Researcher: The target is the biotin carboxyl carrier protein of acetyl-CoA carboxylase from Prauserella, possibly just one domain of it: MATIKATMPGVFYRCPSPGAEPYVAEGSDVSEGQTIALIEVMKTFNEVKAEVSGTVTKFLIADGDEVSMGQDIMEVDGA

The starting nanobody, numbered sequentially along its chain, is: QVQLQESGGGLVQPGGSLRLSCAASGFTASDYAMGWFRQAPGKEREFVAASIENYGKTNYADSVKGRFTISTDNAKNTVYLQMNSLNSGDTAVYYCAAARRLFGPWDDEENYDYWGQGTQVTVSS

Predicted starting complex, target first:
């Protein structure tokens, strides 16, 4: 079991826009380099990319919640 | 088919007010970043205001902050720009725009995929 961590502080979003499907779903596969979320900092939306490949087991942060640098945001199995 | 149609432009005296409308069709405006940009003759198009209604977020250019208000009427799928305390520097063609995805600075016109045809606002004494 591995986790993906926030690379910057800011506001976390799972979707590319409010009405869109999440970049990745719990239970689906993710590939290293794949965009999995956004973090908004200073009115700029930054992509968060998976650092490992595996199966997404759990999102640890809700949409609209703040994250800190290094905070776990997603659990990935099989990494 | 995504379409944006601006209306409400016109001639107004300095210190006056106008409300611009942007009727959206083919998508739900509150699900997207919706922006207003303007272009004066001989100048580059510049950011005015934007909102991401379903996230409760707004962004204003410094030159209009406190004078302009962006809002959305979800029932009419229409975005408004209330412009108060207008001055000659506000004279321009105003464009409504929409961004399908949130990416990068949301005051950057290059991140907006759909554009209306524009409505003229003229402030003169």
């Amino acid at each position: 079991m591995a986790t993906i961590k926030a690379t910057m502080p800011g506001v976390f979003y799972r979707c590319p826009s409010p009405g869109a499907e999440p970049y990745v779903a719990e239970g689906s596969d993710v590939s290293e380099g794949q965009t999995i979320a956004l973090i908004e900092v200073m009115k700029t939306f930054n992509e968060v990319k998976a650092e490992v490949s595996g199966t997404v087991t759990k999102f640890l942060i809700a949409d609209g919640d703040e994250v800190s640098m290094g905070q776990d945001i997603m659990e990935v199995d099989g990494a | 088919q995504v379409q944006l149609q601006e209306s409400g432009g016109g001639l107004v005296q300095p210190g006056g007010s106008l409300r611009l409308s942007c009727a959206a069709s083919g998508f739900t405006a509150s699900d997207y970043a919706m922006g207003w940009f303007r272009q004066a003759p001989g100048k580059e198009r510049e950011f005015v205001a934007a909102s991401i209604e379903n996230y409760g977020k707004t962004n204003y250019a410094d030159s209009v902050k406190g004078r302009f208000t962006i809002s959305t009427d979800n029932a009419k799928n229409t975005v408004y720009l209330q412009m108060n305390s207008l001055n000659s520097g506000d004279t321009a063609v105003y464009y409504c725009a929409a961004a399908r995805r949130l990416f990068g600075p949301w005051d950057d016109e290059e991140n907006y995929d759909y554009w209306g045809q524009g409505t003229q606002v003229t402030v003169s004494s």

How does it sit?

Modeller: All the structures and effects here come from a model's predictions of the interface, not from measurement. The nanobody's CDR3 makes backbone hydrogen bonds from Leu102, Gly104 and Trp106 to the target's Pro16, Phe45 and Lys43, respectively. In CDR2, Ile52, Asn54 and Tyr55 gather around target Pro18, Tyr55 also lies against Tyr13, and Lys57 forms a salt bridge with Glu40. CDR1 reaches the target's Ser17 and Gly19 through Asp31.

Researcher: What does D31Y do in CDR1?

Modeller: It is predicted to destabilize the complex. Asp31 has a backbone hydrogen bond to target Ser17 and rests against Gly19, whereas the tyrosine variant has no reliable placement. The ring may be too bulky beside that loop.

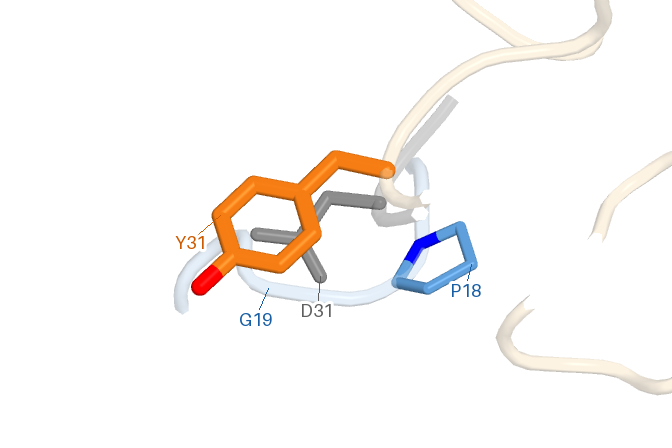
D31Y near target Pro18 and Gly19, with the old side chain gray, the new one orange and target residues blue. Each close-up shows one of several predicted models, with close polar atoms joined by dashes; the description keeps to bonds found in a majority of the models.

Researcher: And S30A, next door?

Modeller: Predicted stability is essentially unchanged. Serine and alanine both only graze target Pro18, so the hydroxyl seems to contribute little. Ser30 stays.

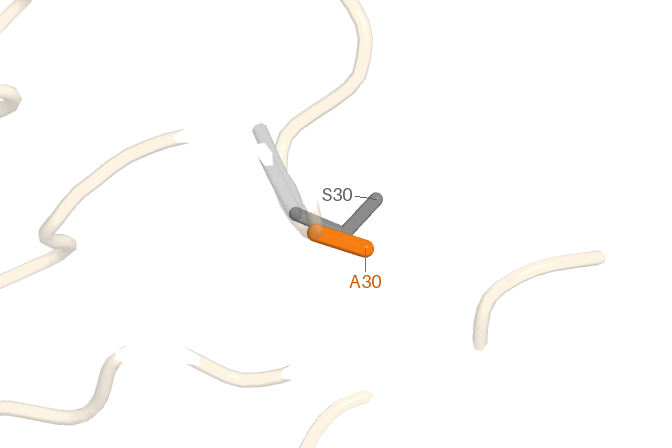
S30A, with no target residue close enough to draw.

Researcher: What about R101K/L102V/W106F in CDR3?

Modeller: That variant is predicted to destabilize the complex severely, and its position becomes uncertain. Arg101 only brushes the target, but Leu102 and Trp106 both pack against target Phe45 and supply backbone hydrogen bonds. Shrinking both may undermine the loop, though no mutation can be blamed individually.

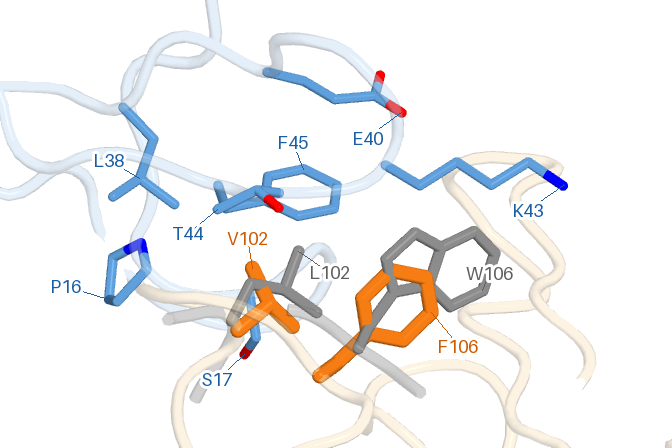
L102V and W106F, with target Pro16, Ser17, Lys43 and Phe45.

Researcher: How does N54T/R101W/W106L fare?

Modeller: It is predicted to stabilize the complex and becomes the current lead. Trp101 packs against target Pro16, which arginine hardly reached, and Thr54 stays on Pro18. Leu106 keeps the backbone pairing with target Lys43 and the packing on Phe45, although tryptophan's additional bond to Lys43 goes. The binder's Arg100 gains hydrogen bonds to Ser17, and Asp31 now meets Pro18. An aromatic ring suits a proline surface, but the credit belongs to the set.

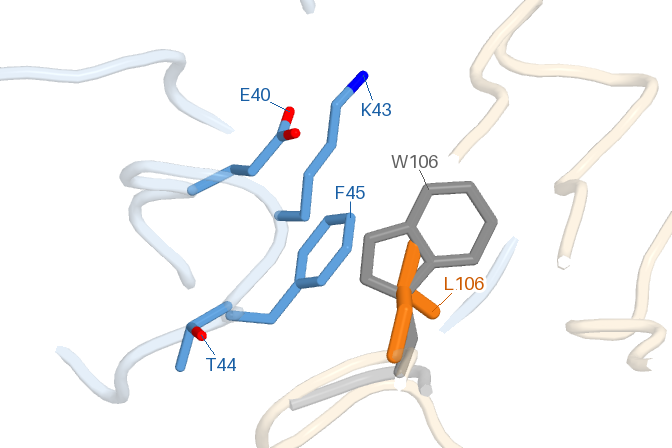
W106L beside target Glu40, Lys43, Thr44 and Phe45.

Researcher: From that lead, what does L106Y do?

Modeller: The prediction is a destabilized complex. Tyrosine keeps leucine's backbone bond and Phe45 contact, and adds packing on target Lys43. Elsewhere, the binder's Leu102 gains packing on Pro16, but Arg100 loses a hydrogen bond to Ser17. The larger ring may shift the loop, so Leu106 remains.

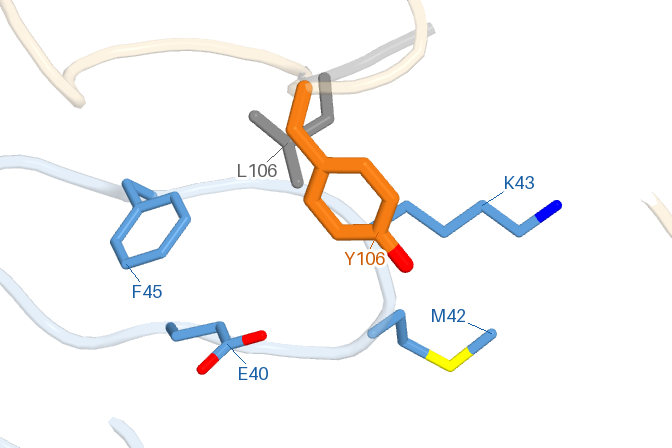
L106Y among target Glu40, Met42, Lys43 and Phe45.

Researcher: And P105R?

Modeller: It is predicted to leave stability about where it is. Arginine lies against target Thr44 just as proline does, suggesting that the proline ring is dispensable. The current lead stands.

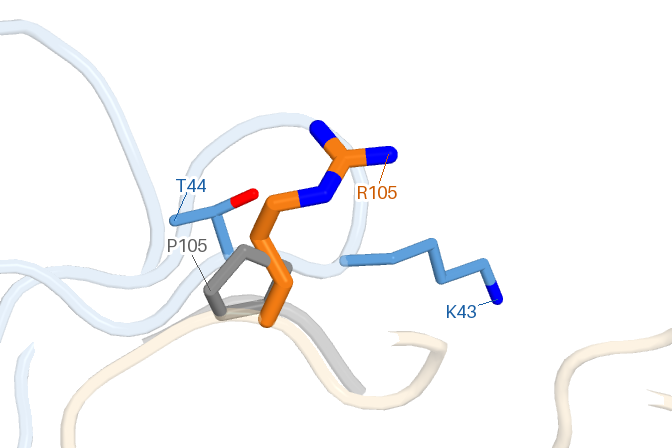
P105R next to target Lys43 and Thr44.

Researcher: What happens with F103A?

Modeller: This mutation is predicted to stabilize the complex, and it joins the current lead. Both side chains touch target Glu47. A large hydrophobic ring is a poor partner for a carboxylate, so alanine may keep the contact while leaving the charge better exposed to water.

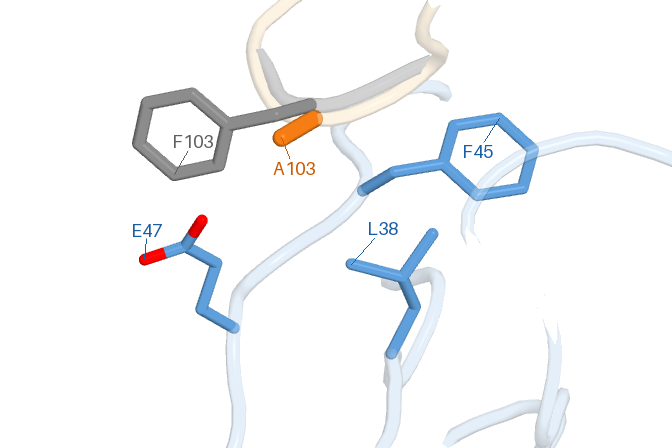
F103A with target Leu38, Phe45 and Glu47.

Researcher: What about K57Q/G104H?

Modeller: A large destabilization is predicted, with no dependable binding pose. Neutral glutamine cannot reproduce Lys57's salt bridge to target Glu40, and histidine adds bulk where Gly104 pairs with the backbone of Phe45. Either could be responsible.

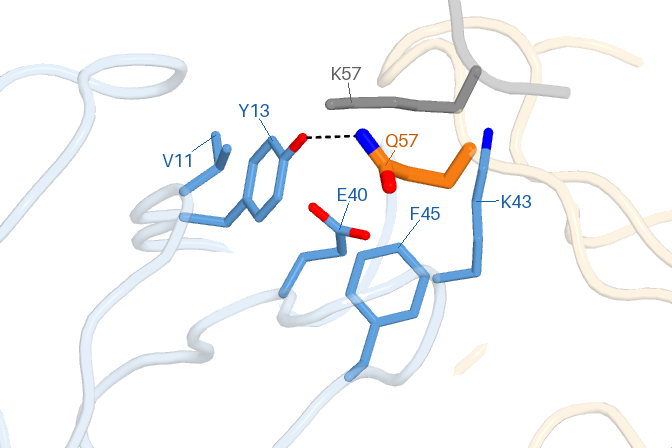
K57Q near target Tyr13, Glu40 and Lys43.

Researcher: And Y55E/N59Y/L106I?

Modeller: Together they are predicted to destabilize the complex sharply, and the model cannot place the variant with confidence. In the lead, Tyr55 covers target Tyr13 and Pro18, Asn59 touches Lys43, and Leu106 meets Lys43 and Phe45. A charge on the Tyr13 and Pro18 patch looks unfavorable, but this variant cannot separate the causes.

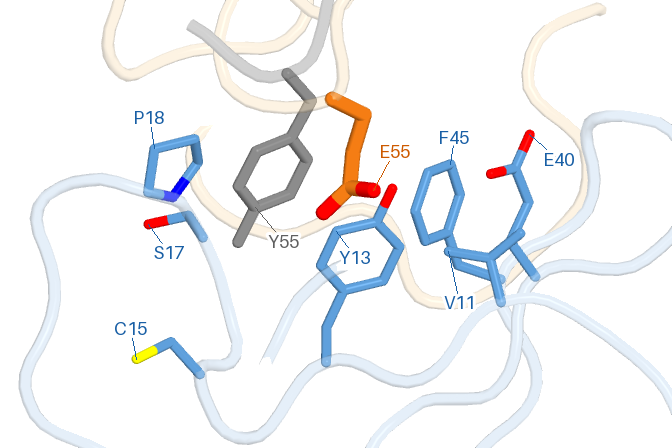
Y55E laid onto the earlier design's pose, with target Tyr13, Pro18 and Glu40.

Researcher: How about A33L/N111G?

Modeller: The pair is predicted to destabilize the complex. Neither position touches the target consistently, before or after, yet the binder's Ala103 loses contact with Glu47. The effect may be indirect, perhaps through the shape of CDR3.

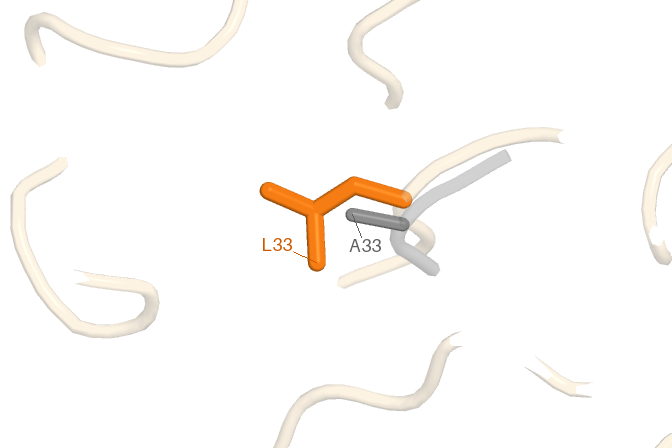
A33L, with no target residue within drawing distance.

Researcher: What does T54S/A103P/P105F give?

Modeller: A strongly destabilized complex, by prediction. Ser54 still meets target Pro18, Phe105 meets Thr44, and Pro103 adds Leu38 to its Glu47 contact. The binder's Leu102 gains packing too, while Thr58 loses its backbone hydrogen bond to Lys43. Moving a proline within CDR3 could strain it, but the contacts hardly explain so large a drop.

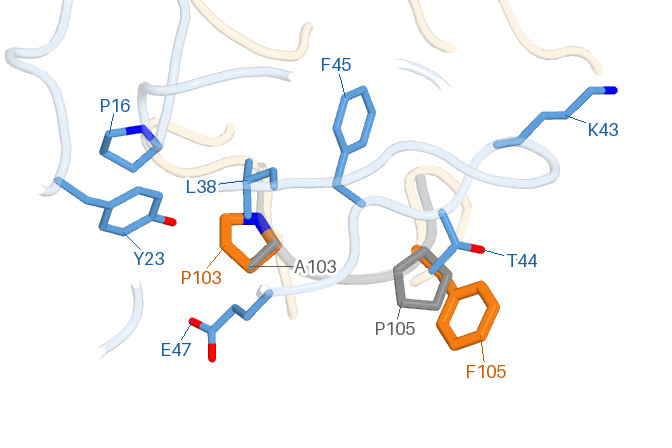
A103P and P105F, with target Leu38, Thr44, Phe45 and Glu47.

Researcher: And G104S alone?

Modeller: It is predicted to destabilize the complex greatly. Gly104 bonds backbone to backbone with target Phe45, and with serine no convincing pose emerges. The position probably needs glycine's small size or backbone freedom, which would also fit the variant containing His104.

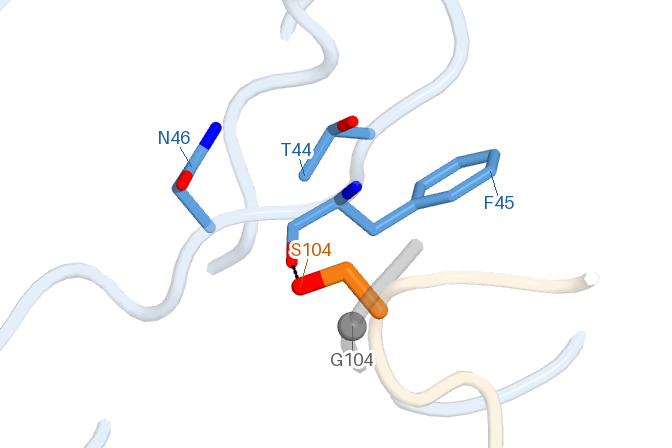
G104S beside target Thr44, Phe45 and Asn46.

Researcher: What about R100Y?

Modeller: Destabilization is predicted, so Arg100 stays. In the current lead, arginine only skims target Ser17. Tyrosine makes a backbone hydrogen bond there and packs on Ser17 and Ala20, but the binder's Asp31 comes off Pro18. The local gain may cost a better fit nearby.

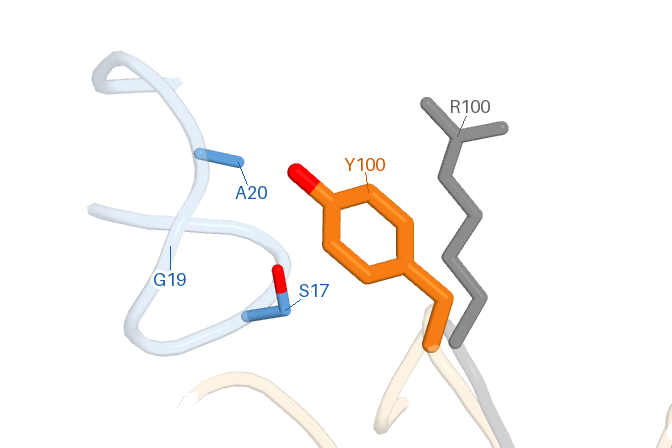
R100Y with target Ser17, Gly19 and Ala20.

Researcher: And W101E/A103R?

Modeller: These are predicted to destabilize the complex markedly. Glu101 still touches target Pro16, but lacks tryptophan's broad nonpolar face. Arg103 forms no salt bridge with target Glu47, instead losing alanine's contact there and just grazing Phae45's ring. Both changes plausibly contribute.

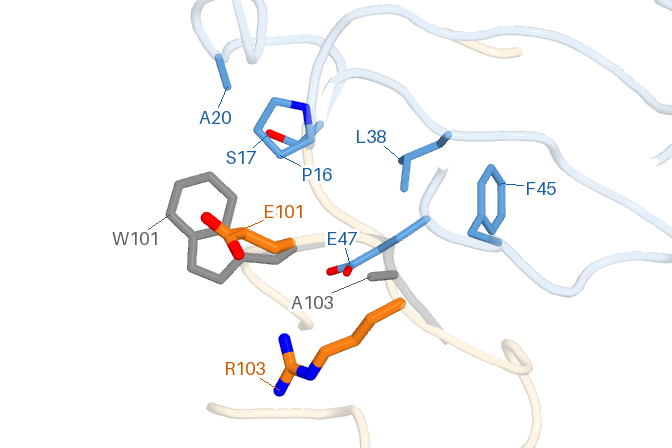
W101E and A103R, with target Pro16, Phe45 and Glu47.

Researcher: How does Y55W compare?

Modeller: It is predicted to destabilize the complex. Tryptophan keeps tyrosine's contacts with target Tyr13 and Pro18, and also reaches Ser17 and Phe45. Touching more residues need not mean fitting better, and the larger ring may crowd the site.

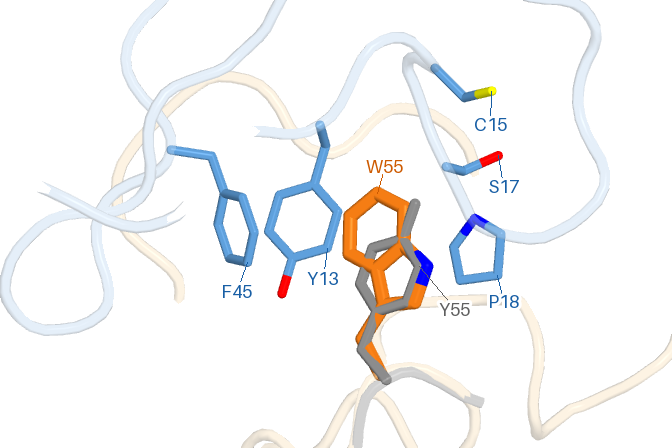
Y55W among target Tyr13, Ser17, Pro18 and Phe45.

Researcher: What about T54K/Y55S?

Modeller: The predicted destabilization is large, and the pose is no longer trustworthy. Thr54 and Tyr55 both rest on target Pro18, with Tyr55 also on Tyr13. Removing the ring while adding a charge probably spoils that packing, though their shares are unknown.

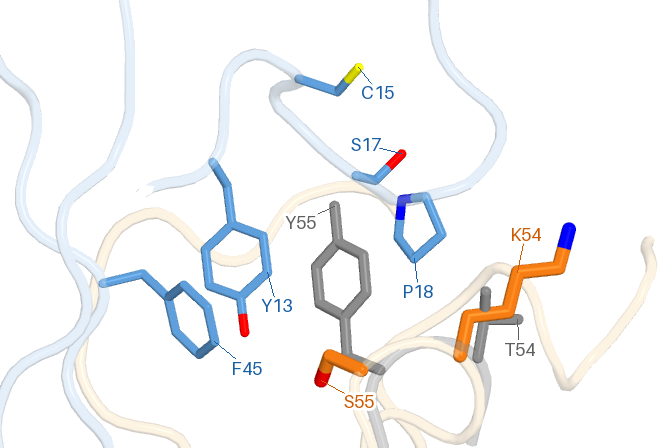
T54K and Y55S laid onto the earlier design's pose, with target Tyr13 and Pro18.

Researcher: And A33L/P105R?

Modeller: This combination is predicted to stabilize the complex and becomes the current lead. Leu33 makes no lasting target contact, and Arg105 takes over proline's packing on Thr44. The binder's Asp107 now touches target Lys43, while Thr58 and Asn59 let go of it and Leu106 leaves Phae45. Those shifts do not clearly explain the gain. P105R was neutral in an earlier lead and A33L fared worse alongside N111G, so context seems to matter.

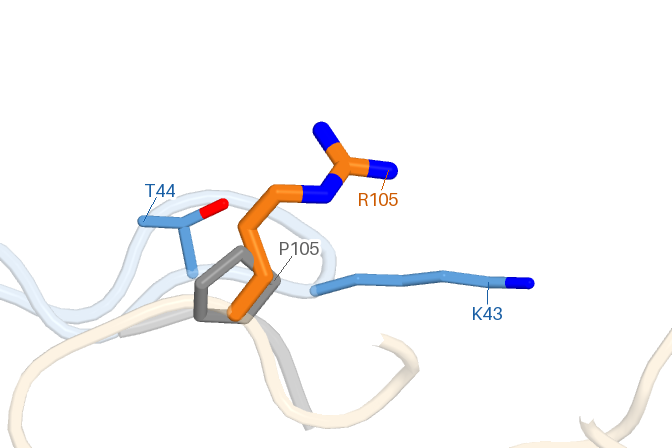
P105R alongside target Lys43 and Thr44.

Researcher: What does Y55K do?

Modeller: It is predicted to destabilize the complex heavily. Tyrosine's packing on target Tyr13 and Pro18 gives way to an unresolved pose. A flexible, charged chain presumably cannot replace a flat ring there, consistent with the variants carrying Glu55 or Ser55.

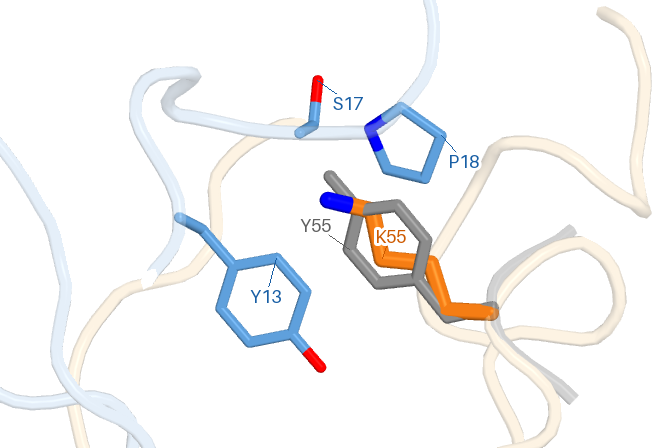
Y55K laid onto the earlier design's pose, with target Tyr13, Ser17 and Pro18.

Researcher: And T54I?

Modeller: The complex is predicted to be destabilized. Isoleucine packs on target Pro18 as threonine does, but the binder's Asp31 loses its own contact with that proline. The extra bulk, or the missing hydroxyl, may disturb the fit.

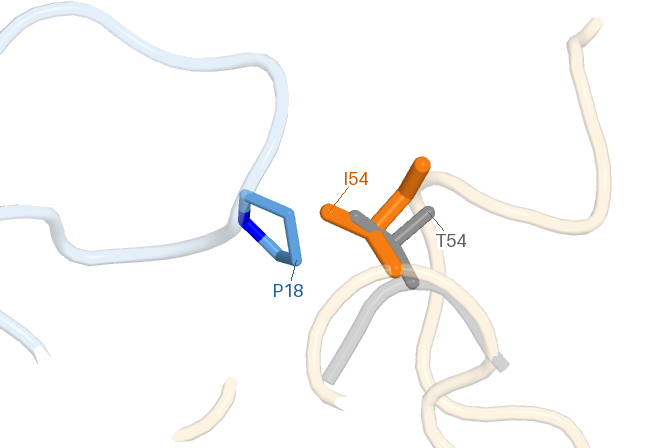
T54I against target Pro18.

Researcher: Which design comes out best overall?

Modeller: The one carrying A33L/N54T/R101W/F103A/P105R/W106L. It is predicted to form a far more stable complex than the start, with a confidently modelled interface: QVQLQESGGGLVQPGGSLRLSCAASGFTASDYLMGWFRQAPGKEREFVAASIETYGKTNYADSVKGRFTISTDNAKNTVYLQMNSLNSGDTAVYYCAAARWLAGRLDDEENYDYWGQGTQVTVSS

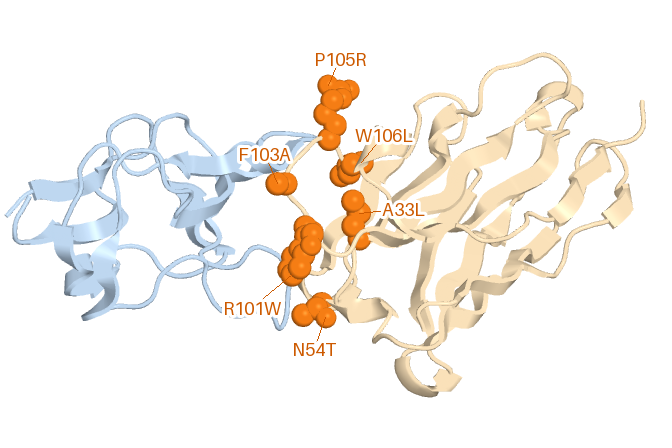
The final complex, with the target pale blue, the binder pale orange and side chains that differ from the start as orange spheres.

Researcher: So what does this target want from a binder?

Modeller: The predictions favor a CDR3 whose backbone pairs with target Pro16, Phe45 and Lys43 through Leu102, Gly104 and Leu106. Glycine is the clear preference at binder position 104, leucine beats tyrosine at 106, and small alanine beats phenylalanine at 103, beside target Glu47. Position 105 accepts proline or arginine. Trp101 on target Pro16 and Lys57 opposite Glu40 look well matched, though neither is tested alone.

Around target Tyr13 and Pro18, they favor tyrosine at binder position 55 and compact threonine over isoleucine at 54, with Ile52 bridging Pro18 and Phe45. Asp31 and Arg100 are preferred along the Ser17 loop.

The changes to avoid are a side chain at 104, a charge or a larger ring at 55, and tyrosine at 31 or 100. Added contacts often accompany a less stable predicted complex here, so a close fit seems to count for more than bulk.